# Side-chain substitutions in a minibinder directed at a flavodoxin-like protein

The target is a flavodoxin-like domain-containing protein from Geodermatophilaceae, and the sequence used may be one domain of it.

Target sequence: MSRPRVLVTYASRHGSTRELAEALARELVESPTGRRADLFAAALPAESHPDPAAWDAVVLGSAVYAGRWLPPARDLATRCAGTLRRRPVWLFSSGPIGDPPYPPDEPEDAASLTALLAPRGHRVLPGRLDRSLLGFAERAVVTAMRAPVGDFRDWDGLREWAGEIATALAETPVTAPPGPSSGS

Starting 70-residue minibinder: SYSKEDQEKIILMYIITIITLLLQLILEFLDEEEKEADGKDKEEIREFKRAIKKIVKKNQDELYRLFNNN

Here is the predicted structure of the unmutated complex.
């Protein structure tokens, strides 16, 4: 009857994805199902090398750069794939901007991450574009894109997703009992 | 650190950026040429602008997939 422990781990360049991960951890705990289960969640950067084996479920996410997840998140996925495959995993990718946010599609490396980790789902989350956080070369890209500046993150959608995750954990036990007494 | 594949994608992103900025400047030049043109020449300029705008849009879509500020 131990409380479920959910790791939300992430890689971020400019803080937007960190804030999403931190909010997701809060929303998991504060969801109706999370409160009933006494769910514990923490947001930890992938760079800190959290150990997935210490957690009952994992949400792993990254900002998308050059069409791919950032190295800390990809490295954690690769290094810990065996452990991650043996527990509930959800993925998120943060990148879309605009109103409506674009592009809606999963990033280039989503298929390989899905094959590697067998996640329960993958959510594409809108991000934030703040030119003051960019270097010269990045500002040139934004200019070529004619990209809208602003905060396009969908906090209500994030809360809904947290509820879905918490519900899925409550409906599917994190660990199954050994099978020799299945007849009762 | 970034892999070789990551570095190639970053270089590609900046090449597309430069091409797109140049095409946008060409569109500004063609806007001015269109104002001075008439008849057949005006329609030829419009057709060329439409072709360039398609390339710019395709490049912008690719940059949206490559670029991330999160």
């Amino acid at each position: 009857m131990s409380r479920p422990r959910v790791l939300v781990t992430y890689a971020s360049r400019h803080g937007s994805t960190r804030e999403l991960a931190e909010a997701l951890a809060r929303e998991l705990v504060e969801s109706p199902t999370g409160r009933r289960a006494d769910l514990f969640a923490a947001a930890l950067p992938a760079e800190s090398h959290p150990d997935p084996a210490a957690w009952d479920a994992v949400v792993l996410g990254s900002a998308v750069y050059a069409g791919r997840w950032l190295p800390p998140a990809r490295d954690l996925a690769t290094r810990c794939a065996g452990t991650l495959r043996r527990r509930p995993v959800w993925l998120f990718s943060s990148g879309p901007i605009g109103d409506p946010p674009y592009p809606p599609d999963e990033p280039e490396d989503a298929a390989s991450l899905t094959a590697l980790l067998a996640p329960r789902g993958h959510r594409v989350l809108p991000g934030r574009l703040d030119r003051s956080l960019l270097g010269f070369a990045e500002r040139a890209v934004v200019t070529a894109m004619r990209a809208p500046v602003g905060d396009f993150r969908d906090w209500d959608g994030l809360r809904e997703w947290a509820g879905e995750i918490a519900t899925a954990l409550a409906e599917t036990p994190v660990t199954a009992p050994p099978g020799p007494s299945s007849g009762s | 650190s970034y892999s070789k594949e990551d570095q190639e994608k970053i270089i590609l992103m900046y090449i597309i950026t430069i091409i797109t900025l140049l095409l946008q400047l060409i569109l500004e030049f063609l806007d001015e040429e269109e104002k001075e043109a008439d008849g057949k020449d005006k329609e030829e300029i419009r057709e060329f602008k439409r072709a360039i705008k398609k390339i710019v849009k395709k490049n912008q879509d690719e940059l949206y997939r490559l670029f991330n500020n999160n």

The target's site comprises the loop and helix start at Ser12–Thr17, the stretch from Ala63 to Pro71, the region from Ser94 to Glu108, and the segment from Arg128 to Pro148, which includes a largely nonpolar helix. The binder meets it with two helices and a C-terminal tail. All structures and outcomes are computed, so every statement about binding is a prediction rather than a measurement.

A script chooses the substitutions, which are always in the binder. Each trial is compared with the reference, the best design up to that point.

Trial 1. p.Asn70Asp changes the binder's last residue, which holds the target's Ser12–Thr17 loop mostly through its own backbone, while its side chain hydrogen-bonds to Ser16 and the Arg128 backbone. The substitution is predicted to be helpful and enters the reference. The Asp70 side chain now hydrogen-bonds to target Ser12 and Thr17 and to the backbone from Arg13 through Thr17. Backbone NH groups at the start of a helix make a good cradle for an anion, which probably explains the gain.

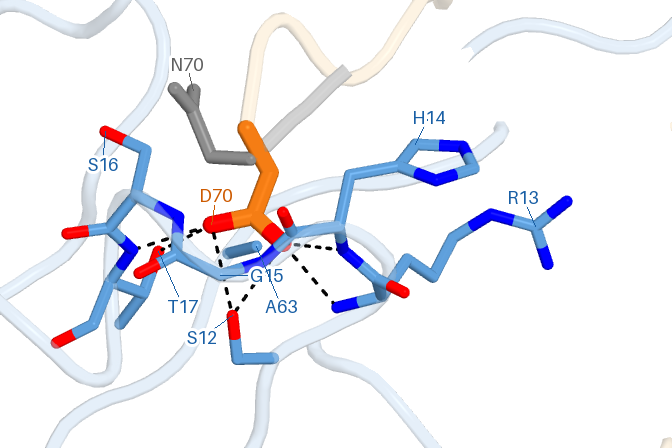
p.Asn70Asp with target Ser12–Thr17 and Ala63; in all close-ups the old side chain is gray, the new one orange and target residues blue. In every panel, a dashed line is a polar contact in that particular model; some don't hold up in repeat predictions, and the text doesn't count them.

Trial 2. In p.Asp61Trp/p.Asn69Leu, the original Asp61, in the second helix, only grazes target Tyr102. Asn69, in the tail, lies against target Gly95 and Ile97 and hydrogen-bonds to the backbones of Gly95 and Arg128. The pair is predicted to be harmful. Trp61 packs against Tyr102, while Leu69 turns toward target His14, Tyr65 and Glu138. Giving up the backbone hydrogen bonds at position 69 may be the cost, although the tryptophan could also be responsible.

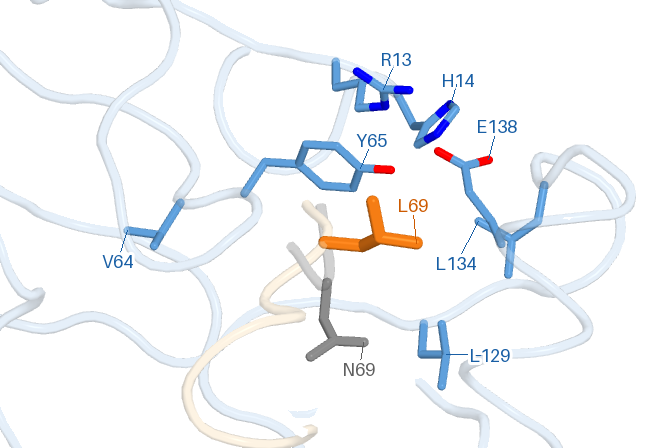
p.Asn69Leu with target His14, Tyr65, Leu129 and Glu138.

Trial 3. p.Glu62Lys/p.Asn69Ala reverses a charge in the second helix, where Glu62 has no lasting target contact, and shortens the asparagine beside target Gly95 and Ile97. This combination is predicted to be helpful, and both substitutions are carried forward. Ala69 forms a main-chain hydrogen bond with Gly95 and fits against target Ile97 and Leu129, while binder Asp61 gains a hydrogen bond to target Tyr102. A small side chain plausibly lets the tail settle here. Lys62 also stays clear of the target, but an indirect contribution cannot be excluded.

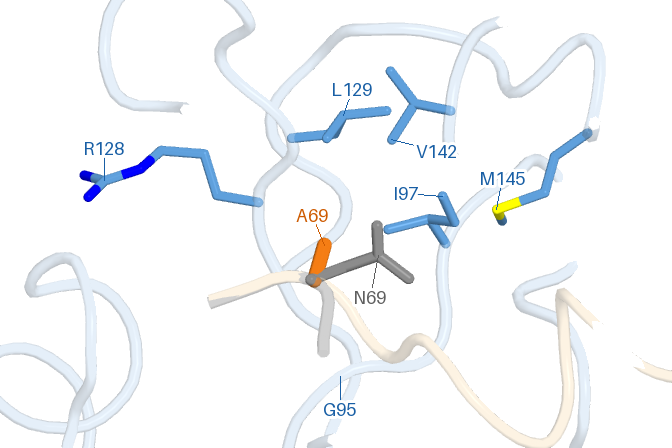
p.Asn69Ala with target Gly95, Ile97, Arg128 and Leu129.

Trial 4. p.Lys9Arg/p.Asn68His/p.Asn70Asp is partly a return to the starting tail if position 70 is read backward: the substitutions actually applied to the reference are p.Lys9Arg/p.Asn68His/p.Asp70Asn. Lys9, in the first helix, forms a salt bridge with target Glu108 and touches Arg68; Asn68 rests on target Val64 and Gly95; Asp70 occupies the Ser12–Thr17 loop. The set is predicted to be harmless, with no clear gain, and the reference stands. Arg9 keeps the salt bridge and bonds to the target's Ala66 backbone, though it lies near the like charge of Arg68. His68 adds a main-chain bond to Val64, and Asn70 again grips mainly by its backbone. Given trial 1, the added bonds may offset the loss of aspartate.

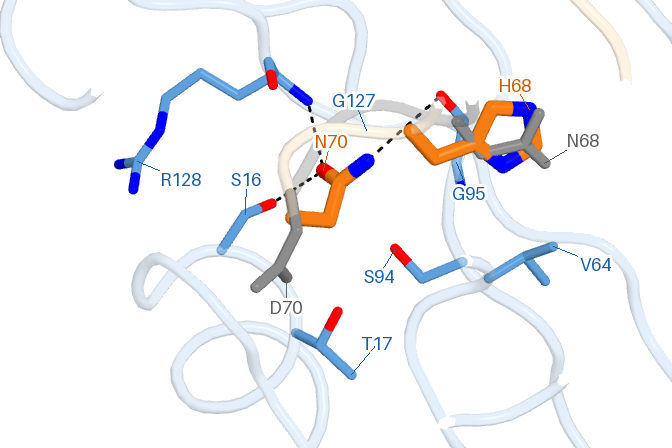
p.Asp70Asn and p.Asn68His with target Ser16, Thr17, Val64, Gly95 and Arg128.

Trial 5. p.Tyr14Val replaces a first-helix tyrosine that hydrogen-bonds to target Tyr65 and covers Ala137 and Val141. On its own, this substitution is predicted to be harmful. Val14 makes no lasting contact with the target. Valine is nonpolar but apparently too short to reach the target's helix, and it has no hydroxyl to offer Tyr65.

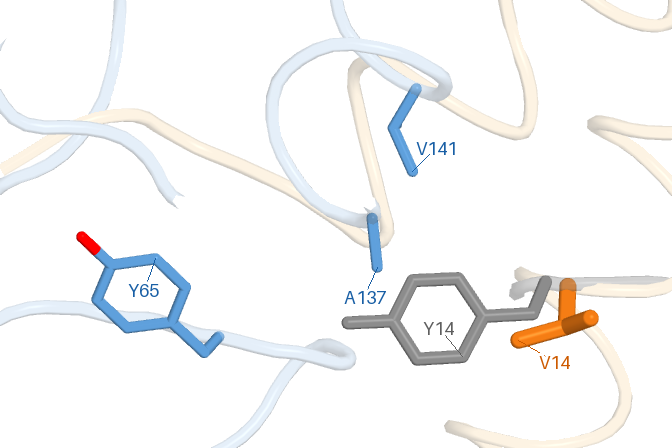
p.Tyr14Val with target Tyr65, Ala137 and Val141.

Trial 6. p.Leu21Phe/p.Asp61Arg alters both helices: Leu21 sits against target Thr143 and Ala144, and Asp61 hydrogen-bonds to target Tyr102. Together they are predicted to be harmful. Phe21 extends to target Ala140, and Arg61 still touches Tyr102 but without the hydrogen bond. Binder Tyr2 and Tyr14 also lose their bonds to target Arg13 and Tyr65. The bulkier ring may shift the first helix, or the missing bond at position 61 may matter more.

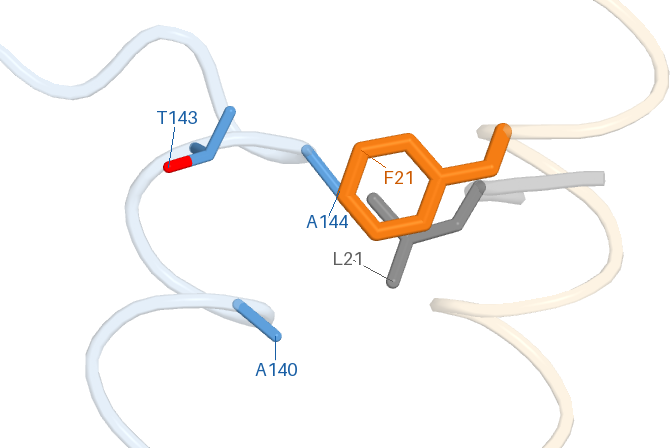
p.Leu21Phe with target Ala140, Thr143 and Ala144.

Trial 7. p.Lys9Arg/p.Thr20Asn concerns the lysine paired with target Glu108 and a first-helix threonine that packs against target Ala144. The result is predicted to be harmful. Arg9 retains the salt bridge and reaches the Ala66 backbone. Asn20 hydrogen-bonds to the Ala144 backbone, while binder Gln60 loses its own bond there. Since Arg9 also appears in the neutral trial 4, suspicion falls on Asn20, which trades nonpolar packing for a bond that may merely displace another.

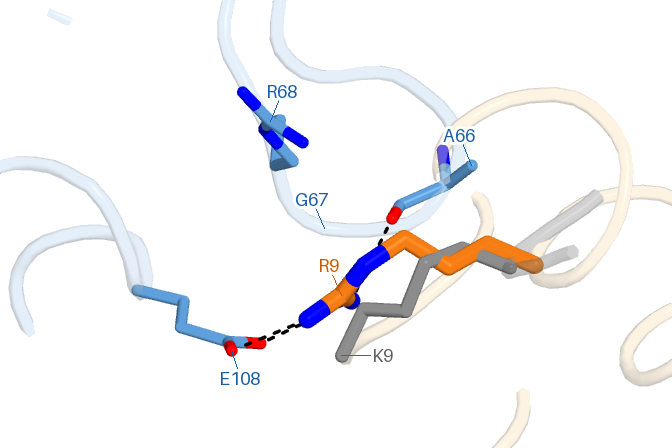
p.Lys9Arg with target Ala66, Arg68 and Glu108.

Trial 8. Before p.Ile10Val/p.Arg65Glu, Ile10 of the first helix contacts target Tyr65 and Ala66. Arg65 of the second helix hydrogen-bonds to target Tyr102, lies against Pro103 and forms a salt bridge with Asp105. The double substitution is predicted to be harmful. Both new side chains make only glancing contact, and binder Asp61 loses its bond to Tyr102. An acid is probably ill suited to a position facing Asp105, and the shorter valine may add to the loss.

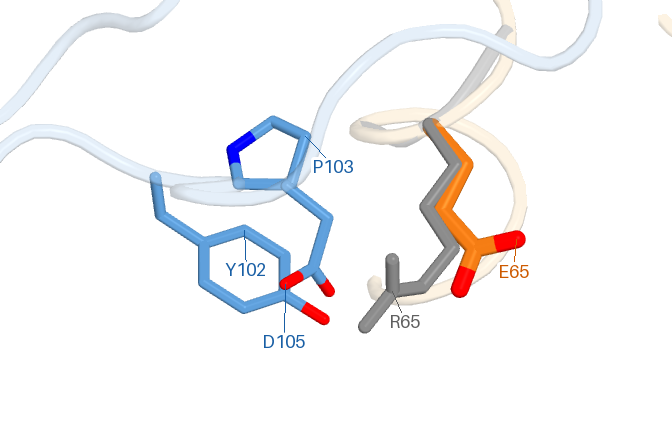
p.Arg65Glu with target Tyr102, Pro103 and Asp105.

Trial 9. p.Ile10Leu/p.Leu66Gln/p.Asp70Glu changes the isoleucine on target Tyr65 and Ala66, a second-helix leucine that touches Ala66 and makes main-chain bonds to Ala66 and Gly67, and the aspartate in the target's Ser12–Thr17 loop. These are jointly predicted to be harmful. Leu10 keeps Tyr65 but loses Ala66, Gln66 preserves the leucine's contacts, and Glu70 reproduces the aspartate's side-chain hydrogen bonds while pressing on more of the loop. So little is lost that the contacts do not clearly explain the result.

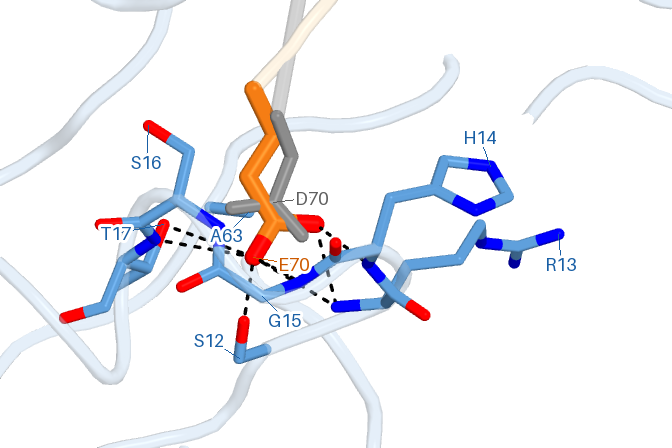
p.Asp70Glu with target Ser12–Thr17 and Ala63.

Trial 10. p.Glu5Asn/p.Asp6Asn neutralizes two acids early in the first helix. Both form salt bridges with target Arg68; Asp6 also pairs with Arg74, and Glu5 lies near the like-charged Glu108. Removing the charges is predicted to be harmful. Asn5 scarcely reaches Arg68, Asn6 only packs against it, and binder Tyr2 lets go of target Arg13 and Pro71. The lost salt bridges probably help hold this end of the helix in place.

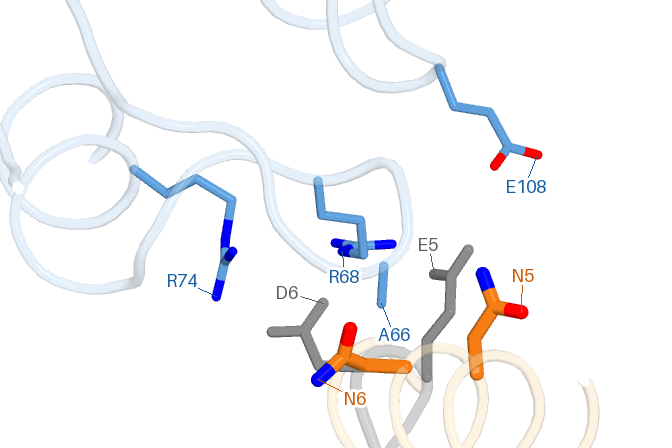
p.Glu5Asn and p.Asp6Asn with target Arg68, Arg74 and Glu108.

Trial 11. p.Lys54Glu reverses the charge of a second-helix residue that has no lasting contact with the target. It is predicted to be harmless and is not retained. Glu54 likewise stays out of the interface, which probably accounts for the lack of effect.

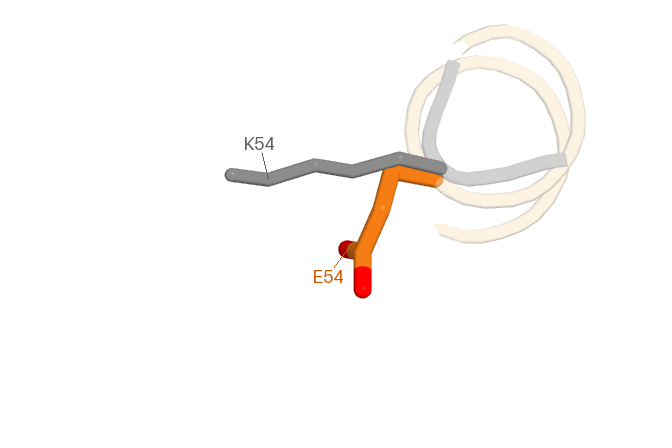
p.Lys54Glu, with no target residue near enough to be drawn.

Trial 12. In p.Gln60Glu/p.Leu63Trp/p.Asp70Ala, the old Gln60 hydrogen-bonds to the target's Ala144 backbone and, like its second-helix neighbor Leu63, touches Met145. Asp70 fills the target's Ser12–Thr17 loop. The combination is predicted to be very harmful. Ala70 holds the loop by its backbone alone, and Glu60 loses the bond to Ala144. Trp63 spreads over target Val141, Met145 and Ala147, while binder Met13 and Tyr14 lose their contacts with target Tyr65. Lost hydrogen bonds and a displaced first helix may both contribute.

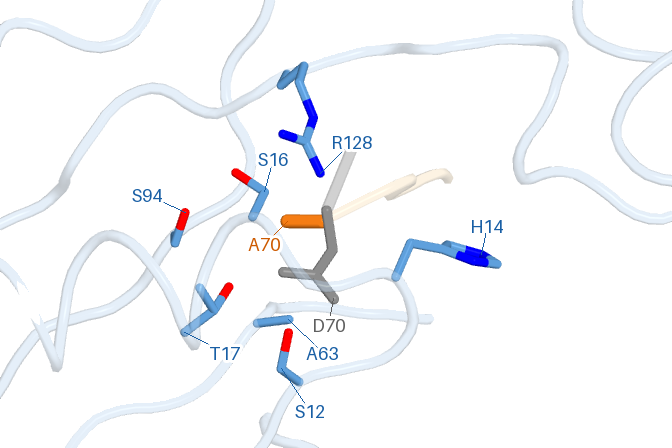
p.Asp70Ala with target Ser12, His14, Ser16 and Thr17.

Trial 13. p.Gln60Thr/p.Arg65Glu replaces the glutamine bonded to the target's Ala144 backbone and the arginine that engages target Tyr102, Pro103 and Asp105. This pair, too, is predicted to be harmful. Thr60 touches target Met145 without bonding to Ala144, Glu65 has little contact, and binder Asp61 parts from Tyr102. The resemblance to trial 8 points toward the charge reversal at position 65, although neither trial tests it alone.

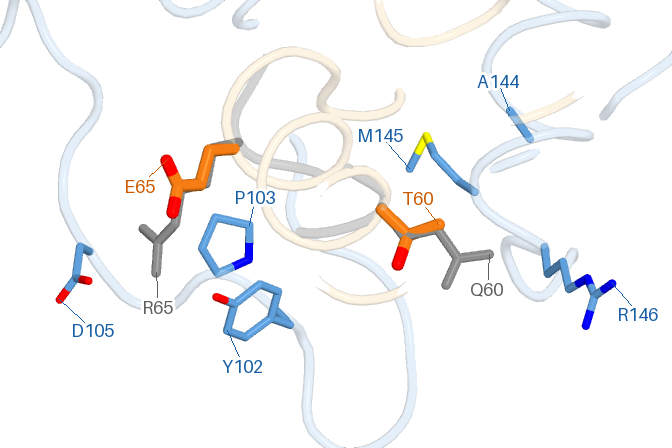
p.Arg65Glu and p.Gln60Thr with target Tyr102, Pro103, Asp105, Ala144 and Met145.

Trial 14. p.Ser1Asn/p.Glu5Asp changes the N-terminal serine, which just brushes target Pro71, and shortens the acid paired with target Arg68. The changes are predicted to be harmless, and the reference stays as it is. Asn1 remains peripheral, and Asp5 keeps the salt bridge while no longer lying close to target Glu108. Read with trial 10, this suggests that charge matters more than side-chain length in this patch.

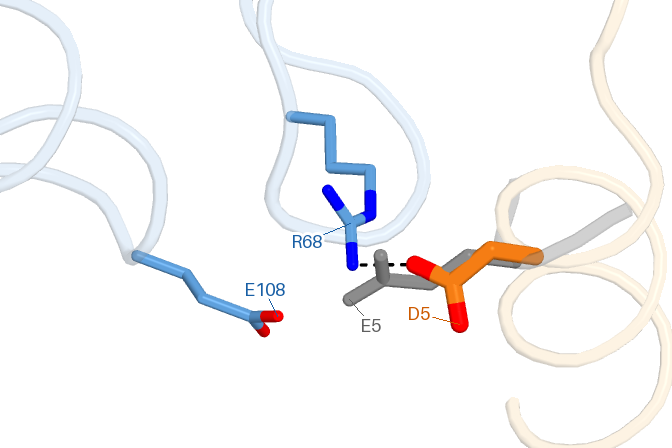
p.Glu5Asp with target Arg68 and Glu108.

Trial 15. p.Ala69Tyr/p.Asp70His puts rings at the last two positions, where Ala69 adjoins target Gly95, Ile97 and Leu129 and Asp70 bonds into the Ser12–Thr17 loop. The enlarged tail is predicted to be harmful. Tyr69 moves to target His14 and Leu134, abandoning the Gly95 bond. His70 turns its side chain toward target Ser94, Gly95 and Arg128, leaving only main-chain bonds to the loop. Losing the anion and crowding the tail are both plausible causes.

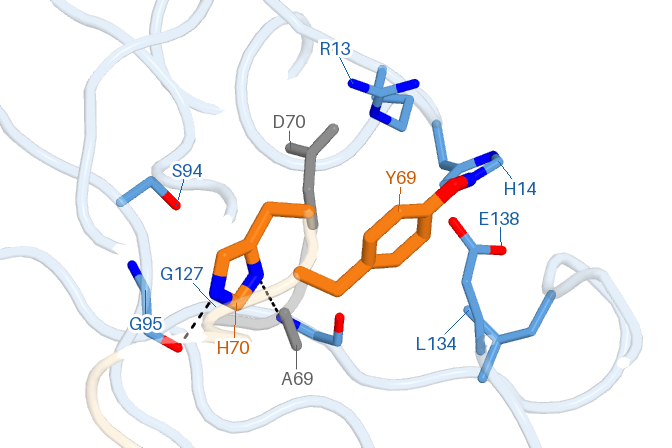
p.Asp70His and p.Ala69Tyr with target His14, Ser94, Gly95, Arg128 and Leu134.

Trial 16. p.Lys9Asn/p.Phe67Gln/p.Asn68Leu involves the lysine beside target Arg68 and Glu108, and two tail residues. Phe67 packs among target Tyr65, Glu138, Val141, Val142 and Met145, and Asn68 rests on Val64 and Gly95. The set is predicted to be helpful and becomes the reference. The tail residues roughly exchange places: Gln67 lies against target Val64, Gly95 and Pro103 and makes a main-chain bond to Ala66, while Leu68 packs against Tyr65, Leu134 and Glu138. Asn9 hydrogen-bonds to Glu108 and the Ala66 backbone. The tail may fit better this way, and a neutral residue avoids a positive charge near target Arg68, but the contributions cannot be separated.

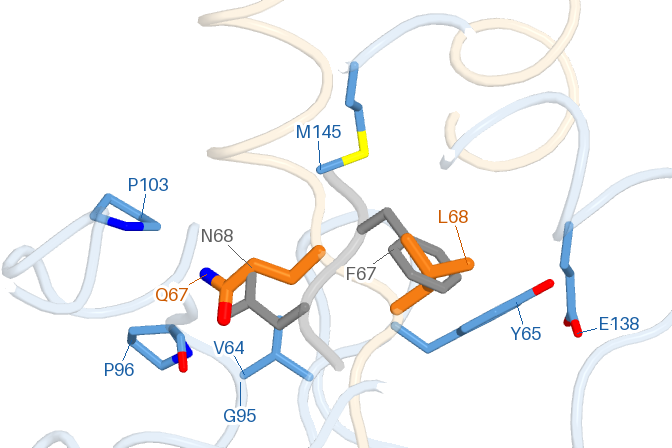
p.Phe67Gln and p.Asn68Leu with target Val64, Tyr65, Gly95, Pro103 and Glu138.

Trial 17. p.Asn9Asp/p.Tyr14Ser alters the asparagine bonded to target Ala66 and Glu108 and the tyrosine spanning target Tyr65, Ala137 and Val141. The pair is predicted to be very harmful. The modelling yields no reliable placement of the binder, so new contacts cannot be described. Asp9 would presumably face repulsion from Glu108, and serine, like the valine of trial 5, is probably too short to replace the tyrosine.

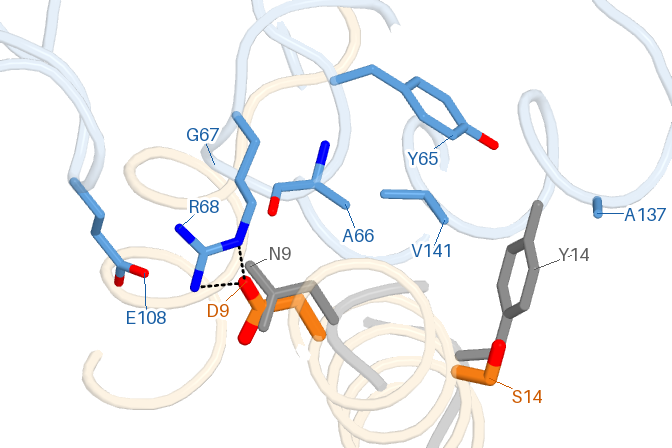
p.Asn9Asp and p.Tyr14Ser with target Tyr65, Ala66, Glu108, Ala137 and Val141.

The best design overall is that of trial 16, which carries p.Lys9Asn/p.Glu62Lys/p.Phe67Gln/p.Asn68Leu/p.Asn69Ala/p.Asn70Asp. It is predicted to bind far better than the starting design, and its interface is modelled with confidence.

Final sequence: SYSKEDQENIILMYIITIITLLLQLILEFLDEEEKEADGKDKEEIREFKRAIKKIVKKNQDKLYRLQLAD

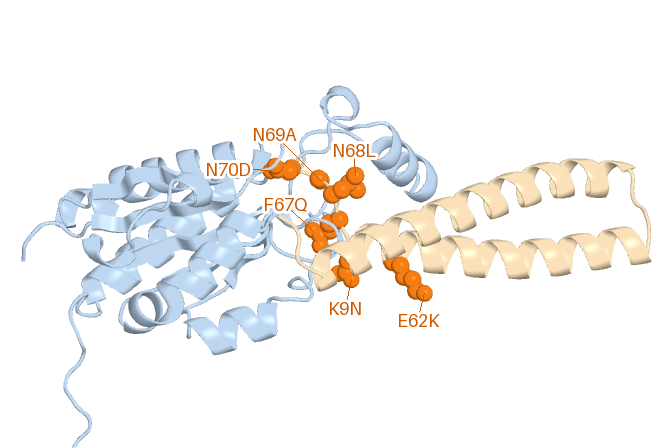
The final complex, with the target in pale blue, the binder in pale orange and side chains that differ from the start as orange spheres.

The predictions favor a binder whose tail ends in an aspartate, hydrogen-bonded into the target's Ser12–Thr17 loop. Before it they favor a small residue at position 69, with Gln67 and Leu68 facing opposite walls of the site, a pairing tested only alongside Asn9. In the first helix they favor tyrosine at position 14, reaching target Tyr65 and Val141, acidic character at positions 5 and 6 opposite target Arg68, and a hydrogen-bond donor at position 9 near target Glu108. In the second helix they favor Arg65 facing target Asp105, Asp61 at Tyr102 and Gln60 at the Ala144 backbone. Binder Ile10, Thr17, Thr20, Leu21, Leu63 and Tyr64 supply the packing in the model, while positions 1 and 54 appear tolerant.

The predictions most directly disfavor shortening Tyr14 and neutralizing positions 5 and 6 together. On the weaker evidence of combined substitutions, they also disfavor acids at positions 9 and 65, bulky residues at positions 21, 63 and 69, and alanine or histidine at position 70.